User: The site on this STAS domain-containing protein from Methanoregula mixes greasy side chains with charged and polar ones. How does a nanobody cover the first kind without cutting the second off from water?

Target: MENGNITNERSIIMEIHCTKAPELTIVAITGKLDANTIADFQTSCADLPVMPTVLDLSRLEYMSSSALRALLQLKRDFSKQGAPVVIAGSDGLVDKVLRVSGFEQIFVLFPSVDEAVRVMTRGGG

Starting nanobody: QVQLVESGGGLVQPGRSLRLSCAASGYFFALFSLAWYRQAPGKQRELVASINVNGNKPYADSVKGRFTISRDNGKNTVYLQMNSLKPEDTAVYYCNVIGFDYWGQGTQVTVSS

Backbone model:
Amino acid sequence: MENGNITNERSIIMEIHCTKAPELTIVAITGKLDANTIADFQTSCADLPVMPTVLDLSRLEYMSSSALRALLQLKRDFSKQGAPVVIAGSDGLVDKVLRVSGFEQIFVLFPSVDEAVRVMTRGGG
Amino acid sequence: QVQLVESGGGLVQPGRSLRLSCAASGYFFALFSLAWYRQAPGKQRELVASINVNGNKPYADSVKGRFTISRDNGKNTVYLQMNSLKPEDTAVYYCNVIGFDYWGQGTQVTVSS
Repeated sequence: MENGNITNERSIIMEIHCTKAPELTIVAITGKLDANTIADFQTSCADLPVMPTVLDLSRLEYMSSSALRALLQLKRDFSKQGAPVVIAGSDGLVDKVLRVSGFEQIFVLFPSVDEAVRVMTRGGG
Repeated sequence: QVQLVESGGGLVQPGRSLRLSCAASGYFFALFSLAWYRQAPGKQRELVASINVNGNKPYADSVKGRFTISRDNGKNTVYLQMNSLKPEDTAVYYCNVIGFDYWGQGTQVTVSS
């Protein structure tokens, strides 16, 4: 088994891109968040600054129960320091999973990153 | 950082009402679920009522029908309206963001003849 082939498939499976602004962080998650990728996601989250955060799920294709637990843990960790975490841009299957799992009771769900940013910067005024 | 300050406590006779207020500083008030807790002497702090980000308002069984939680996002304030007060409601009352590790001084409610 070629080393590069395995590495490339893992990279295609899930990616995280962080955009940092003075008052908030945008964390974009692409691909699948499941038992195969959750450790990489949790490692990336350990490096996140504890500050207001938008989870951009617009490019997320799939979420498992382990992914739901990881998002809840991130919310708990950030809430301990008073930093809000919101979800933006979830669609299709991911949005259905979030709502069936009761996430709208825990996270504010925005239709887009732009809407979340507007609320988070205006709500801070 | 979010800061929360409780007020509105006092000494009242059984059957009377009080309204507690919790003023928040910080610009993310509407993005949090908020709760009132209470702690009587020698007892553990207990959840009394919460108001979740979707507007659901679960209550402890001991206060259902008597207490009402509400929030005013324009004033960054959460309230606890306490009607038909009983001596067993005597406690220090705290508000907090659900999951936040820091607690303020709270506000004392004493229900006594």

Advisor: That depends on the fit at each position. All structures and binding outcomes here come from computation, not from measurement. Residues are numbered sequentially along each chain, without an antibody scheme.

User: Does changing the binder's asparagine 54 to phenylalanine weaken binding?

Advisor: Yes, predicted binding is far weaker. In CDR2, Asn54 rests against the target's Glu104 and Gln105, whereas the variant has no reliable placement. A large greasy ring probably suits these polar neighbours poorly.

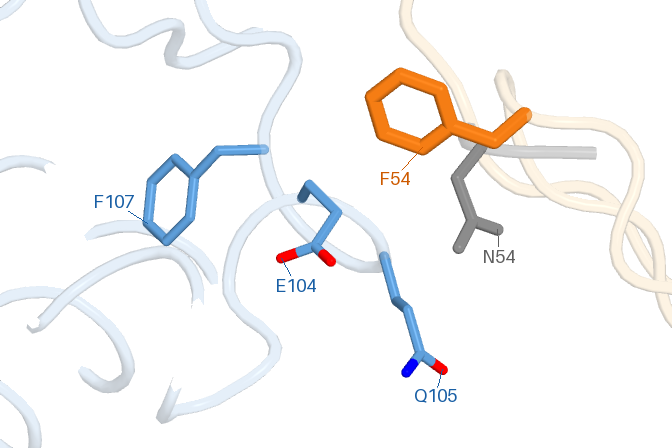
Asparagine 54 to phenylalanine, laid onto the earlier pose near Glu104, Gln105 and Phe107, with the old side chain gray, the new one orange and target residues blue. These views use one predicted model apiece and draw its polar contacts as dashes; only those that persist from model to model count as bonds in the text.

User: Is isoleucine 98 to leucine an improvement or a liability?

Advisor: A predicted liability. Ile98 in CDR3 only grazes the target's Ser79, yet leucine leaves the docking uncertain. So faint a contact does not explain the loss.

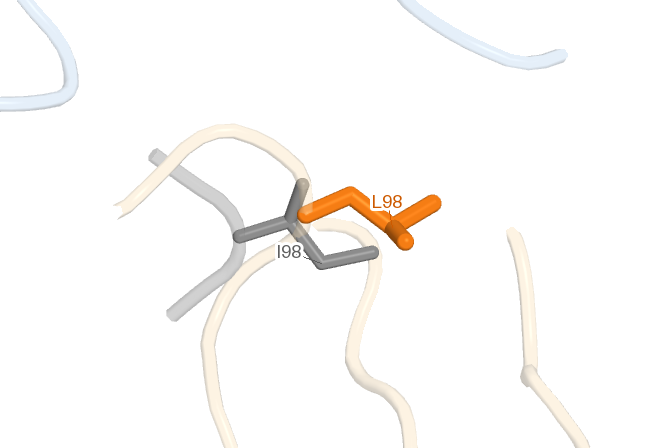
Isoleucine 98 to leucine, with no target residue close enough to draw.

User: Which binds more tightly, the valine 53 to phenylalanine variant or the parent sequence, the best design so far?

Advisor: The parent sequence, by a wide predicted margin. Its CDR2 Val53 nestles against the target's Gln105, Ile106, Phe107 and Val108. The variant finds no dependable pose, suggesting the ring is too big for this spot.

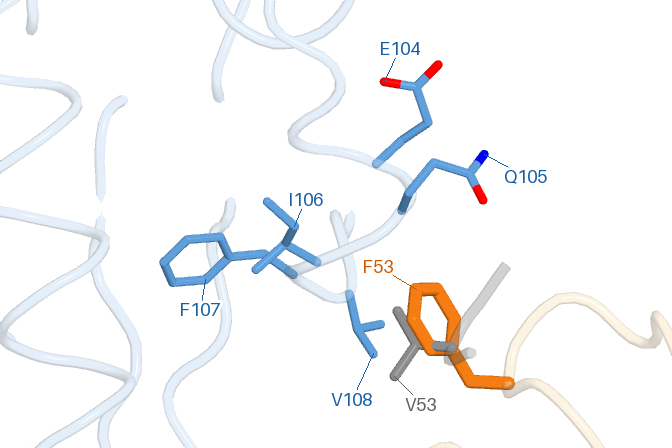
Valine 53 to phenylalanine, beside target residues Glu104 through Val108.

User: What is the verdict on tyrosine 27 to arginine together with phenylalanine 28 to tyrosine?

Advisor: A predicted help, and both CDR1 swaps enter the parent sequence. Arg27 keeps the old contact with the target's Gly124 and adds a salt bridge to Glu23. Tyr28 still lies against the target's Pro52 and Pro84 but loses Met120. The binder's Asn52 also gains a hydrogen bond to the target's Gln105. This variant alone cannot divide the credit.

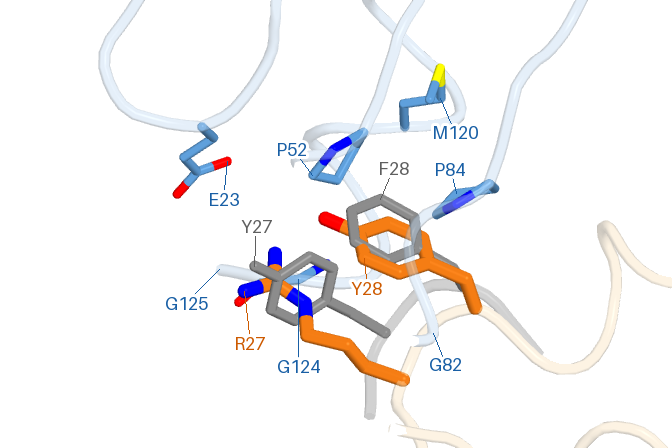
Tyrosine 27 to arginine and phenylalanine 28 to tyrosine, near target Glu23, Pro52, Pro84, Met120 and Gly124.

User: Does tyrosine 28 to glutamine make a weaker binder?

Advisor: Yes, much weaker in the prediction. Tyr28 covers the target's Pro52 and Pro84, and with glutamine no trustworthy pose emerges. Prolines pack well against aromatic faces, which a flexible amide probably cannot replace.

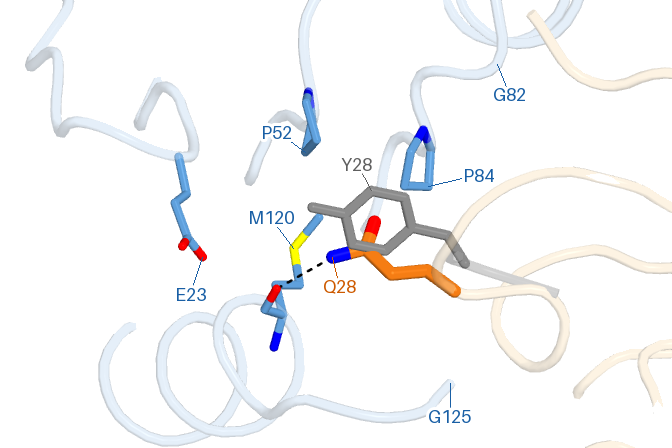
Tyrosine 28 to glutamine, near target Pro52, Pro84 and Met120.

User: Do tyrosine 28 to valine and asparagine 54 to arginine together improve binding or harm it?

Advisor: They harm it severely, as modelled, leaving the complex ill defined. Valine removes the ring from the target's prolines, while arginine puts a long cation where Asn54 meets the target's Glu104 and Gln105. Either could be responsible.

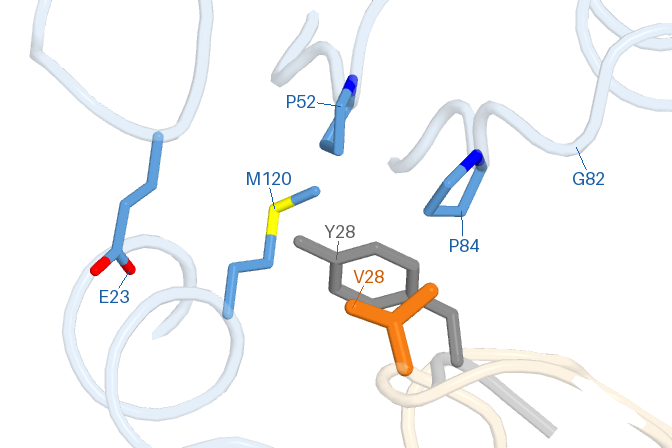
Tyrosine 28 to valine, near target Pro52, Pro84 and Met120.

User: How does serine 33 to phenylalanine plus glycine 99 to leucine compare with the parent sequence?

Advisor: The parent sequence is predicted to bind more tightly. Ser33 in CDR1 hydrogen-bonds to the backbone of the target's Gln105, and Gly99 in CDR3 just brushes the target's Arg76. The variant has no convincing pose. Phenylalanine cannot make serine's bond, but the two swaps' effects are inseparable here.

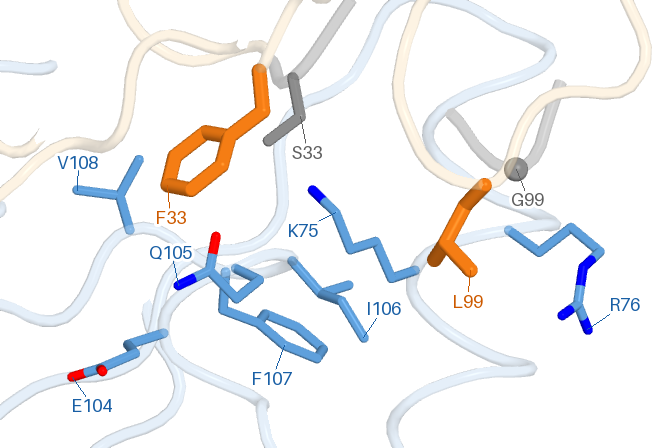
Serine 33 to phenylalanine and glycine 99 to leucine, near target Lys75, Arg76 and Gln105.

User: Are leucine 31 to lysine and tyrosine 102 to aspartate, taken together, a help, a hindrance or neither?

Advisor: A major predicted hindrance, with no settled pose. Leu31 in CDR1 sits on the target's Pro84, Val108 and Met120, a greasy patch where burying a charge should be costly. Tyr102 in CDR3 has no lasting target contact, but its swap may also contribute.

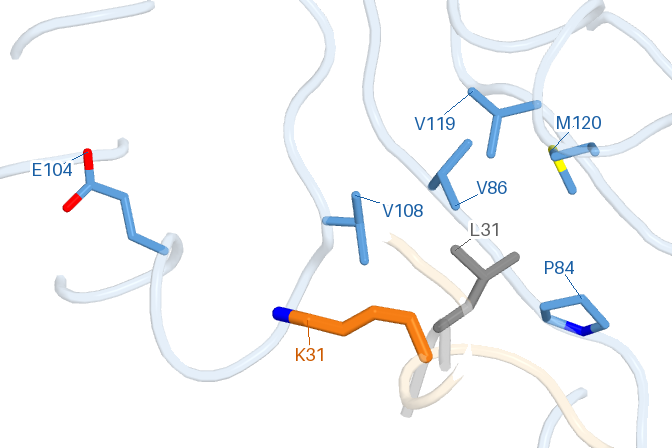
Leucine 31 to lysine, near target Pro84, Val86, Val108 and Met120.

User: Does phenylalanine 32 to glycine weaken binding?

Advisor: Yes, the prediction is weaker. Phe32 in CDR1 spans the target's Ser79, Gly82, Ala83 and Pro84, and glycine keeps none of that. The binder's Asn52 also loses its packing and hydrogen bond with the target's Gln105, so the ring may steady more than its own surroundings.

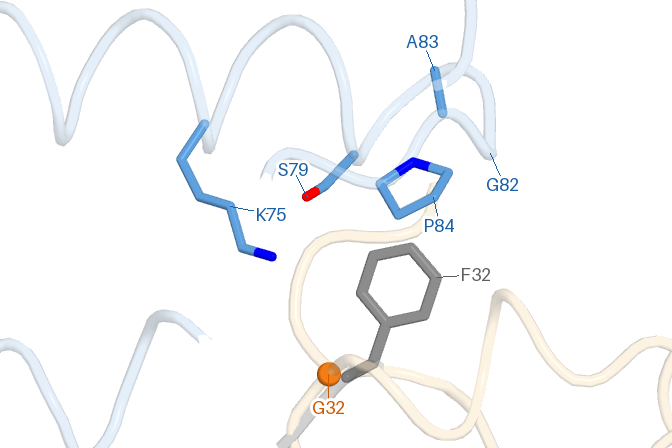
Phenylalanine 32 to glycine, near target Ser79, Gly82, Ala83 and Pro84.

User: Is asparagine 56 to serine an improvement or a liability?

Advisor: It improves predicted binding and joins the parent sequence. Asn56 in CDR2 has no consistent target contact, while serine lightly touches the target's Gln105, and the binder's Asn52 loses its hydrogen bond to that residue. These contacts do not account for the gain.

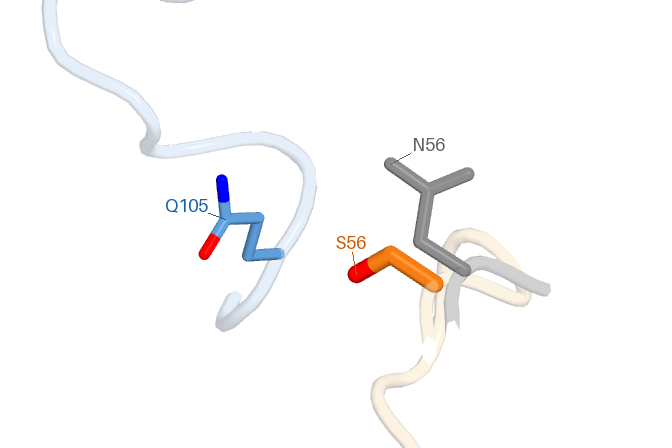
Asparagine 56 to serine, beside target Gln105.

User: Which binds more tightly, the arginine 27 to tyrosine variant or the parent sequence?

Advisor: The parent sequence, by prediction. Arg27 pairs with the target's Glu23 and lies along Gly123 and Gly124, whereas tyrosine holds no steady contact. This isolated reversal suggests that arginine, probably through its salt bridge, contributes to the earlier double swap's gain.

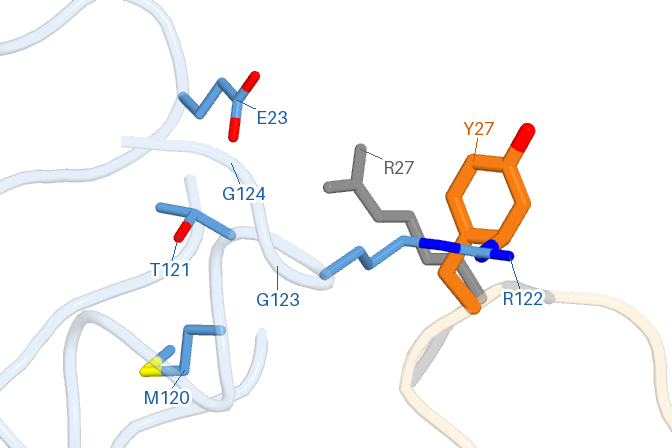
Arginine 27 to tyrosine, near target Glu23, Gly123 and Gly124.

User: What is the verdict on serine 33 to histidine?

Advisor: A large predicted hindrance. Ser33 bonds to the backbone of the target's Gln105, and with histidine the binder's position becomes uncertain. Histidine can hydrogen-bond too, so the likely trouble is bulk, which also fits the phenylalanine variant.

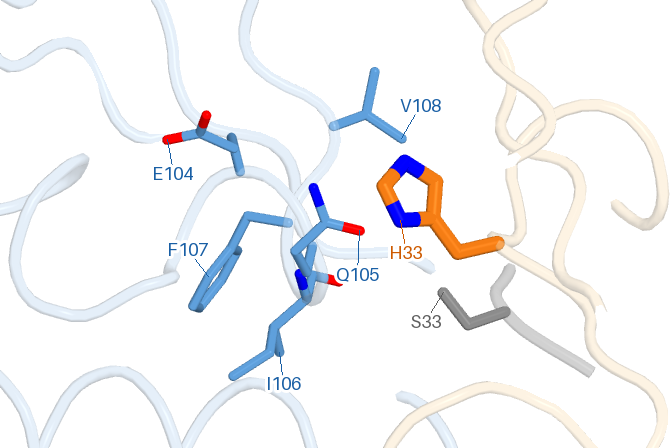
Serine 33 to histidine, beside target residues Glu104 through Val108.

User: Do arginine 27 to leucine and tyrosine 28 to glutamine together weaken binding?

Advisor: Yes, as modelled. Leu27 gives up the salt bridge to the target's Glu23 and only skims Gly82. Gln28 trades packing on the target's prolines for a hydrogen bond to Met120's backbone, and the binder's Leu31 loses the target's Val108. The new bond apparently cannot repay these losses. Why this pair fares less badly than the glutamine swap alone is unclear.

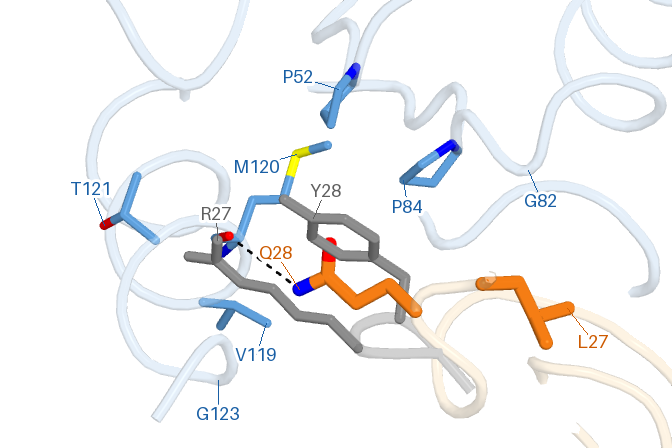
Arginine 27 to leucine and tyrosine 28 to glutamine, near target Pro52, Gly82, Pro84 and Met120.

User: Does tyrosine 28 to phenylalanine improve binding, or is it a liability?

Advisor: Neither; it is computed to be about neutral, and tyrosine stays. Phenylalanine covers the same target prolines and also reaches Met120. The ring seems to matter more than the hydroxyl, which again points to Arg27 for the earlier gain.

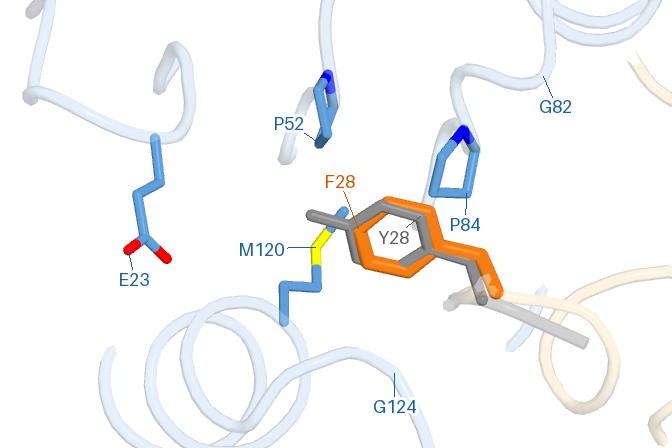
Tyrosine 28 to phenylalanine, near target Pro52, Pro84 and Met120.

User: How does phenylalanine 100 to tryptophan compare with the parent sequence?

Advisor: They look equivalent in predicted binding, so phenylalanine stays. Phe100 in CDR3 leans on the target's Ser79 and Lys80, while tryptophan keeps only Lys80. Either ring can presumably lie along the lysine's hydrocarbon stem.

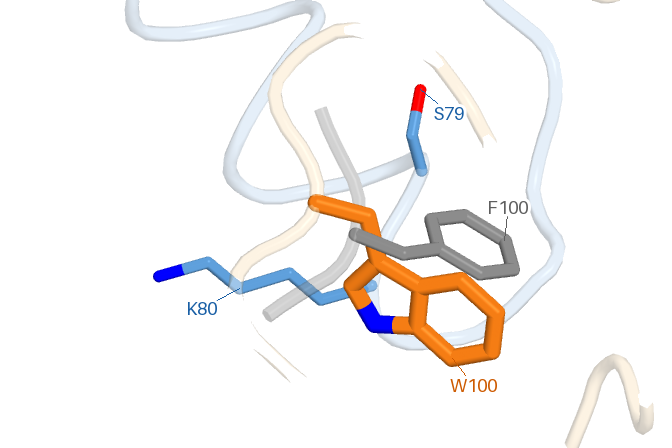
Phenylalanine 100 to tryptophan, beside target Ser79 and Lys80.

User: Is glycine 99 to tryptophan a help, a hindrance or neither?

Advisor: A large predicted help, and it enters the parent sequence. Glycine hardly reaches the target's Arg76 and Lys80, but tryptophan presses against the helical residues Lys75, Arg76, Ser79 and Ile106. Its broad ring plausibly fills vacant space, and aromatic faces suit nearby positive charges.

The neighbours adjust too. The binder's Phe100 leaves the target's Ser79 for Gln81 and Gly82, and the binder's Asp101 exchanges its salt bridge with the target's Lys80 for a hydrogen bond between their backbones.

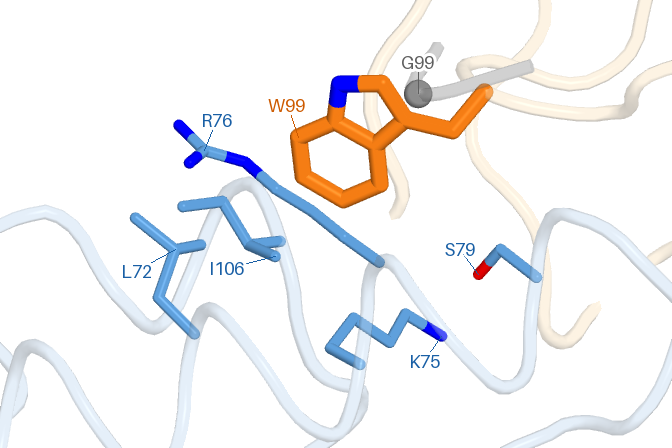
Glycine 99 to tryptophan, near target Leu72, Lys75, Arg76, Ser79 and Ile106.

User: Does tyrosine 28 to arginine make a weaker binder?

Advisor: Yes, far weaker by prediction. Tyr28 now contacts the target's Pro52, Pro84 and Met120 and hydrogen-bonds to Met120's backbone. Arginine yields no credible pose, probably because a flexible, charged chain matches this nonpolar patch badly.

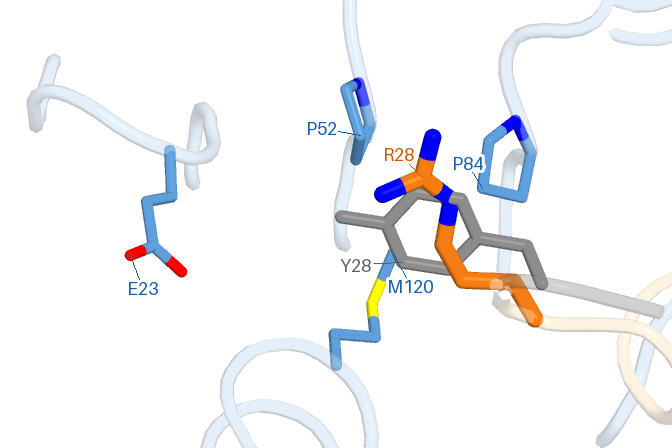
Tyrosine 28 to arginine, laid onto the earlier pose near target Glu23, Pro52, Pro84 and Met120.

User: Is tryptophan 99 to lysine an improvement or a liability?

Advisor: A severe predicted liability, leaving no reliable docking. Lysine removes the ring that meets the target's Lys75, Arg76, Ser79 and Ile106, and its charge is likely repelled by the first two.

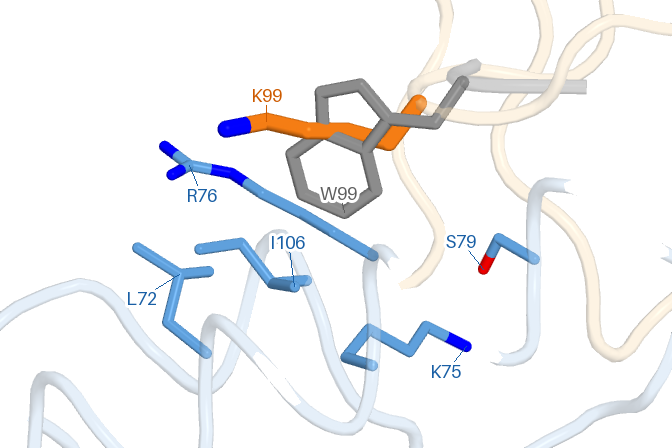
Tryptophan 99 to lysine, laid onto the earlier pose near target Lys75, Arg76, Ser79 and Ile106.

User: Which binds more tightly, the tyrosine 28 to methionine variant or the parent sequence?

Advisor: The parent sequence, by a large computed margin. Methionine still touches the target's Pro52, Pro84 and Met120 but loses the backbone hydrogen bond. Phenylalanine does well without that bond in an earlier parent, so the missing flat, rigid ring is the likelier cause.

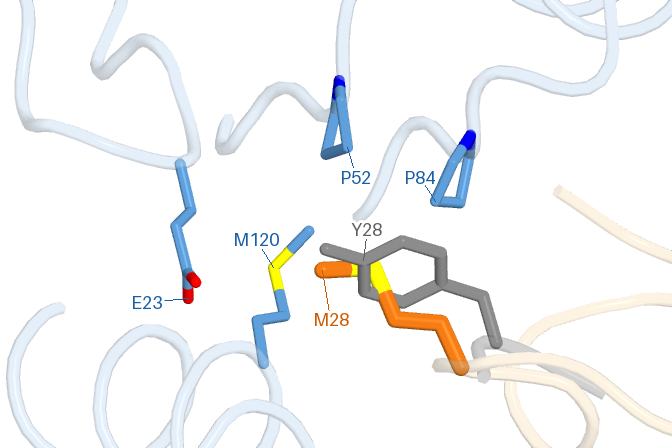
Tyrosine 28 to methionine, near target Pro52, Pro84 and Met120.

User: Which design comes out best overall?

Advisor: The one carrying tyrosine 27 to arginine, phenylalanine 28 to tyrosine, asparagine 56 to serine and glycine 99 to tryptophan. It is predicted to bind far better than the start, with a confidently modelled interface.

Final nanobody: QVQLVESGGGLVQPGRSLRLSCAASGRYFALFSLAWYRQAPGKQRELVASINVNGSKPYADSVKGRFTISRDNGKNTVYLQMNSLKPEDTAVYYCNVIWFDYWGQGTQVTVSS

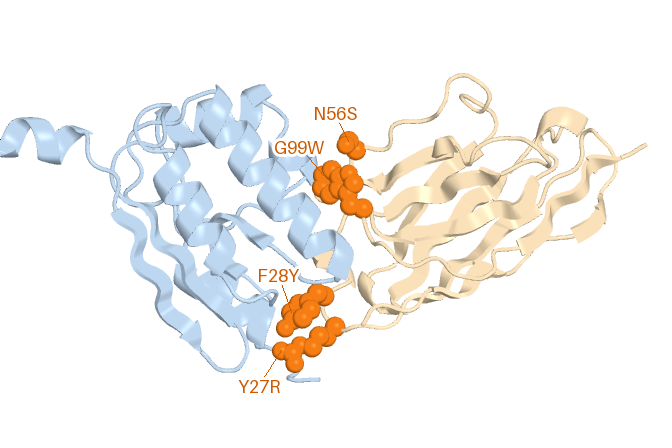
The whole final complex, with the target pale blue, the binder pale orange and side chains that differ from the start as orange spheres.

User: What does this target want from a binder?

Advisor: The predictions favor aromatic rings on its nonpolar surfaces, with polar partners alongside. In the binder's CDR1, that means Arg27 paired with the target's Glu23, tyrosine or phenylalanine at 28 over the target's Pro52, Pro84 and Met120, and Leu31 and Phe32 completing the cover around Pro84. The binder's Trp99, the largest predicted gain, fits against the target's Lys75, Arg76, Ser79 and Ile106, and either ring tried at binder position 100 suits the target's Lys80.

Around the target's Gln105, the predictions favor compact binder residues: Ser33 for its bond to the target backbone, Val53 for nonpolar packing, and polar Asn54 and Ser56. They disfavor rings at binder positions 33, 53 and 54, nonaromatic residues at 28, glycine at 32, leucine at 98, and lysine at 99 and probably at 31.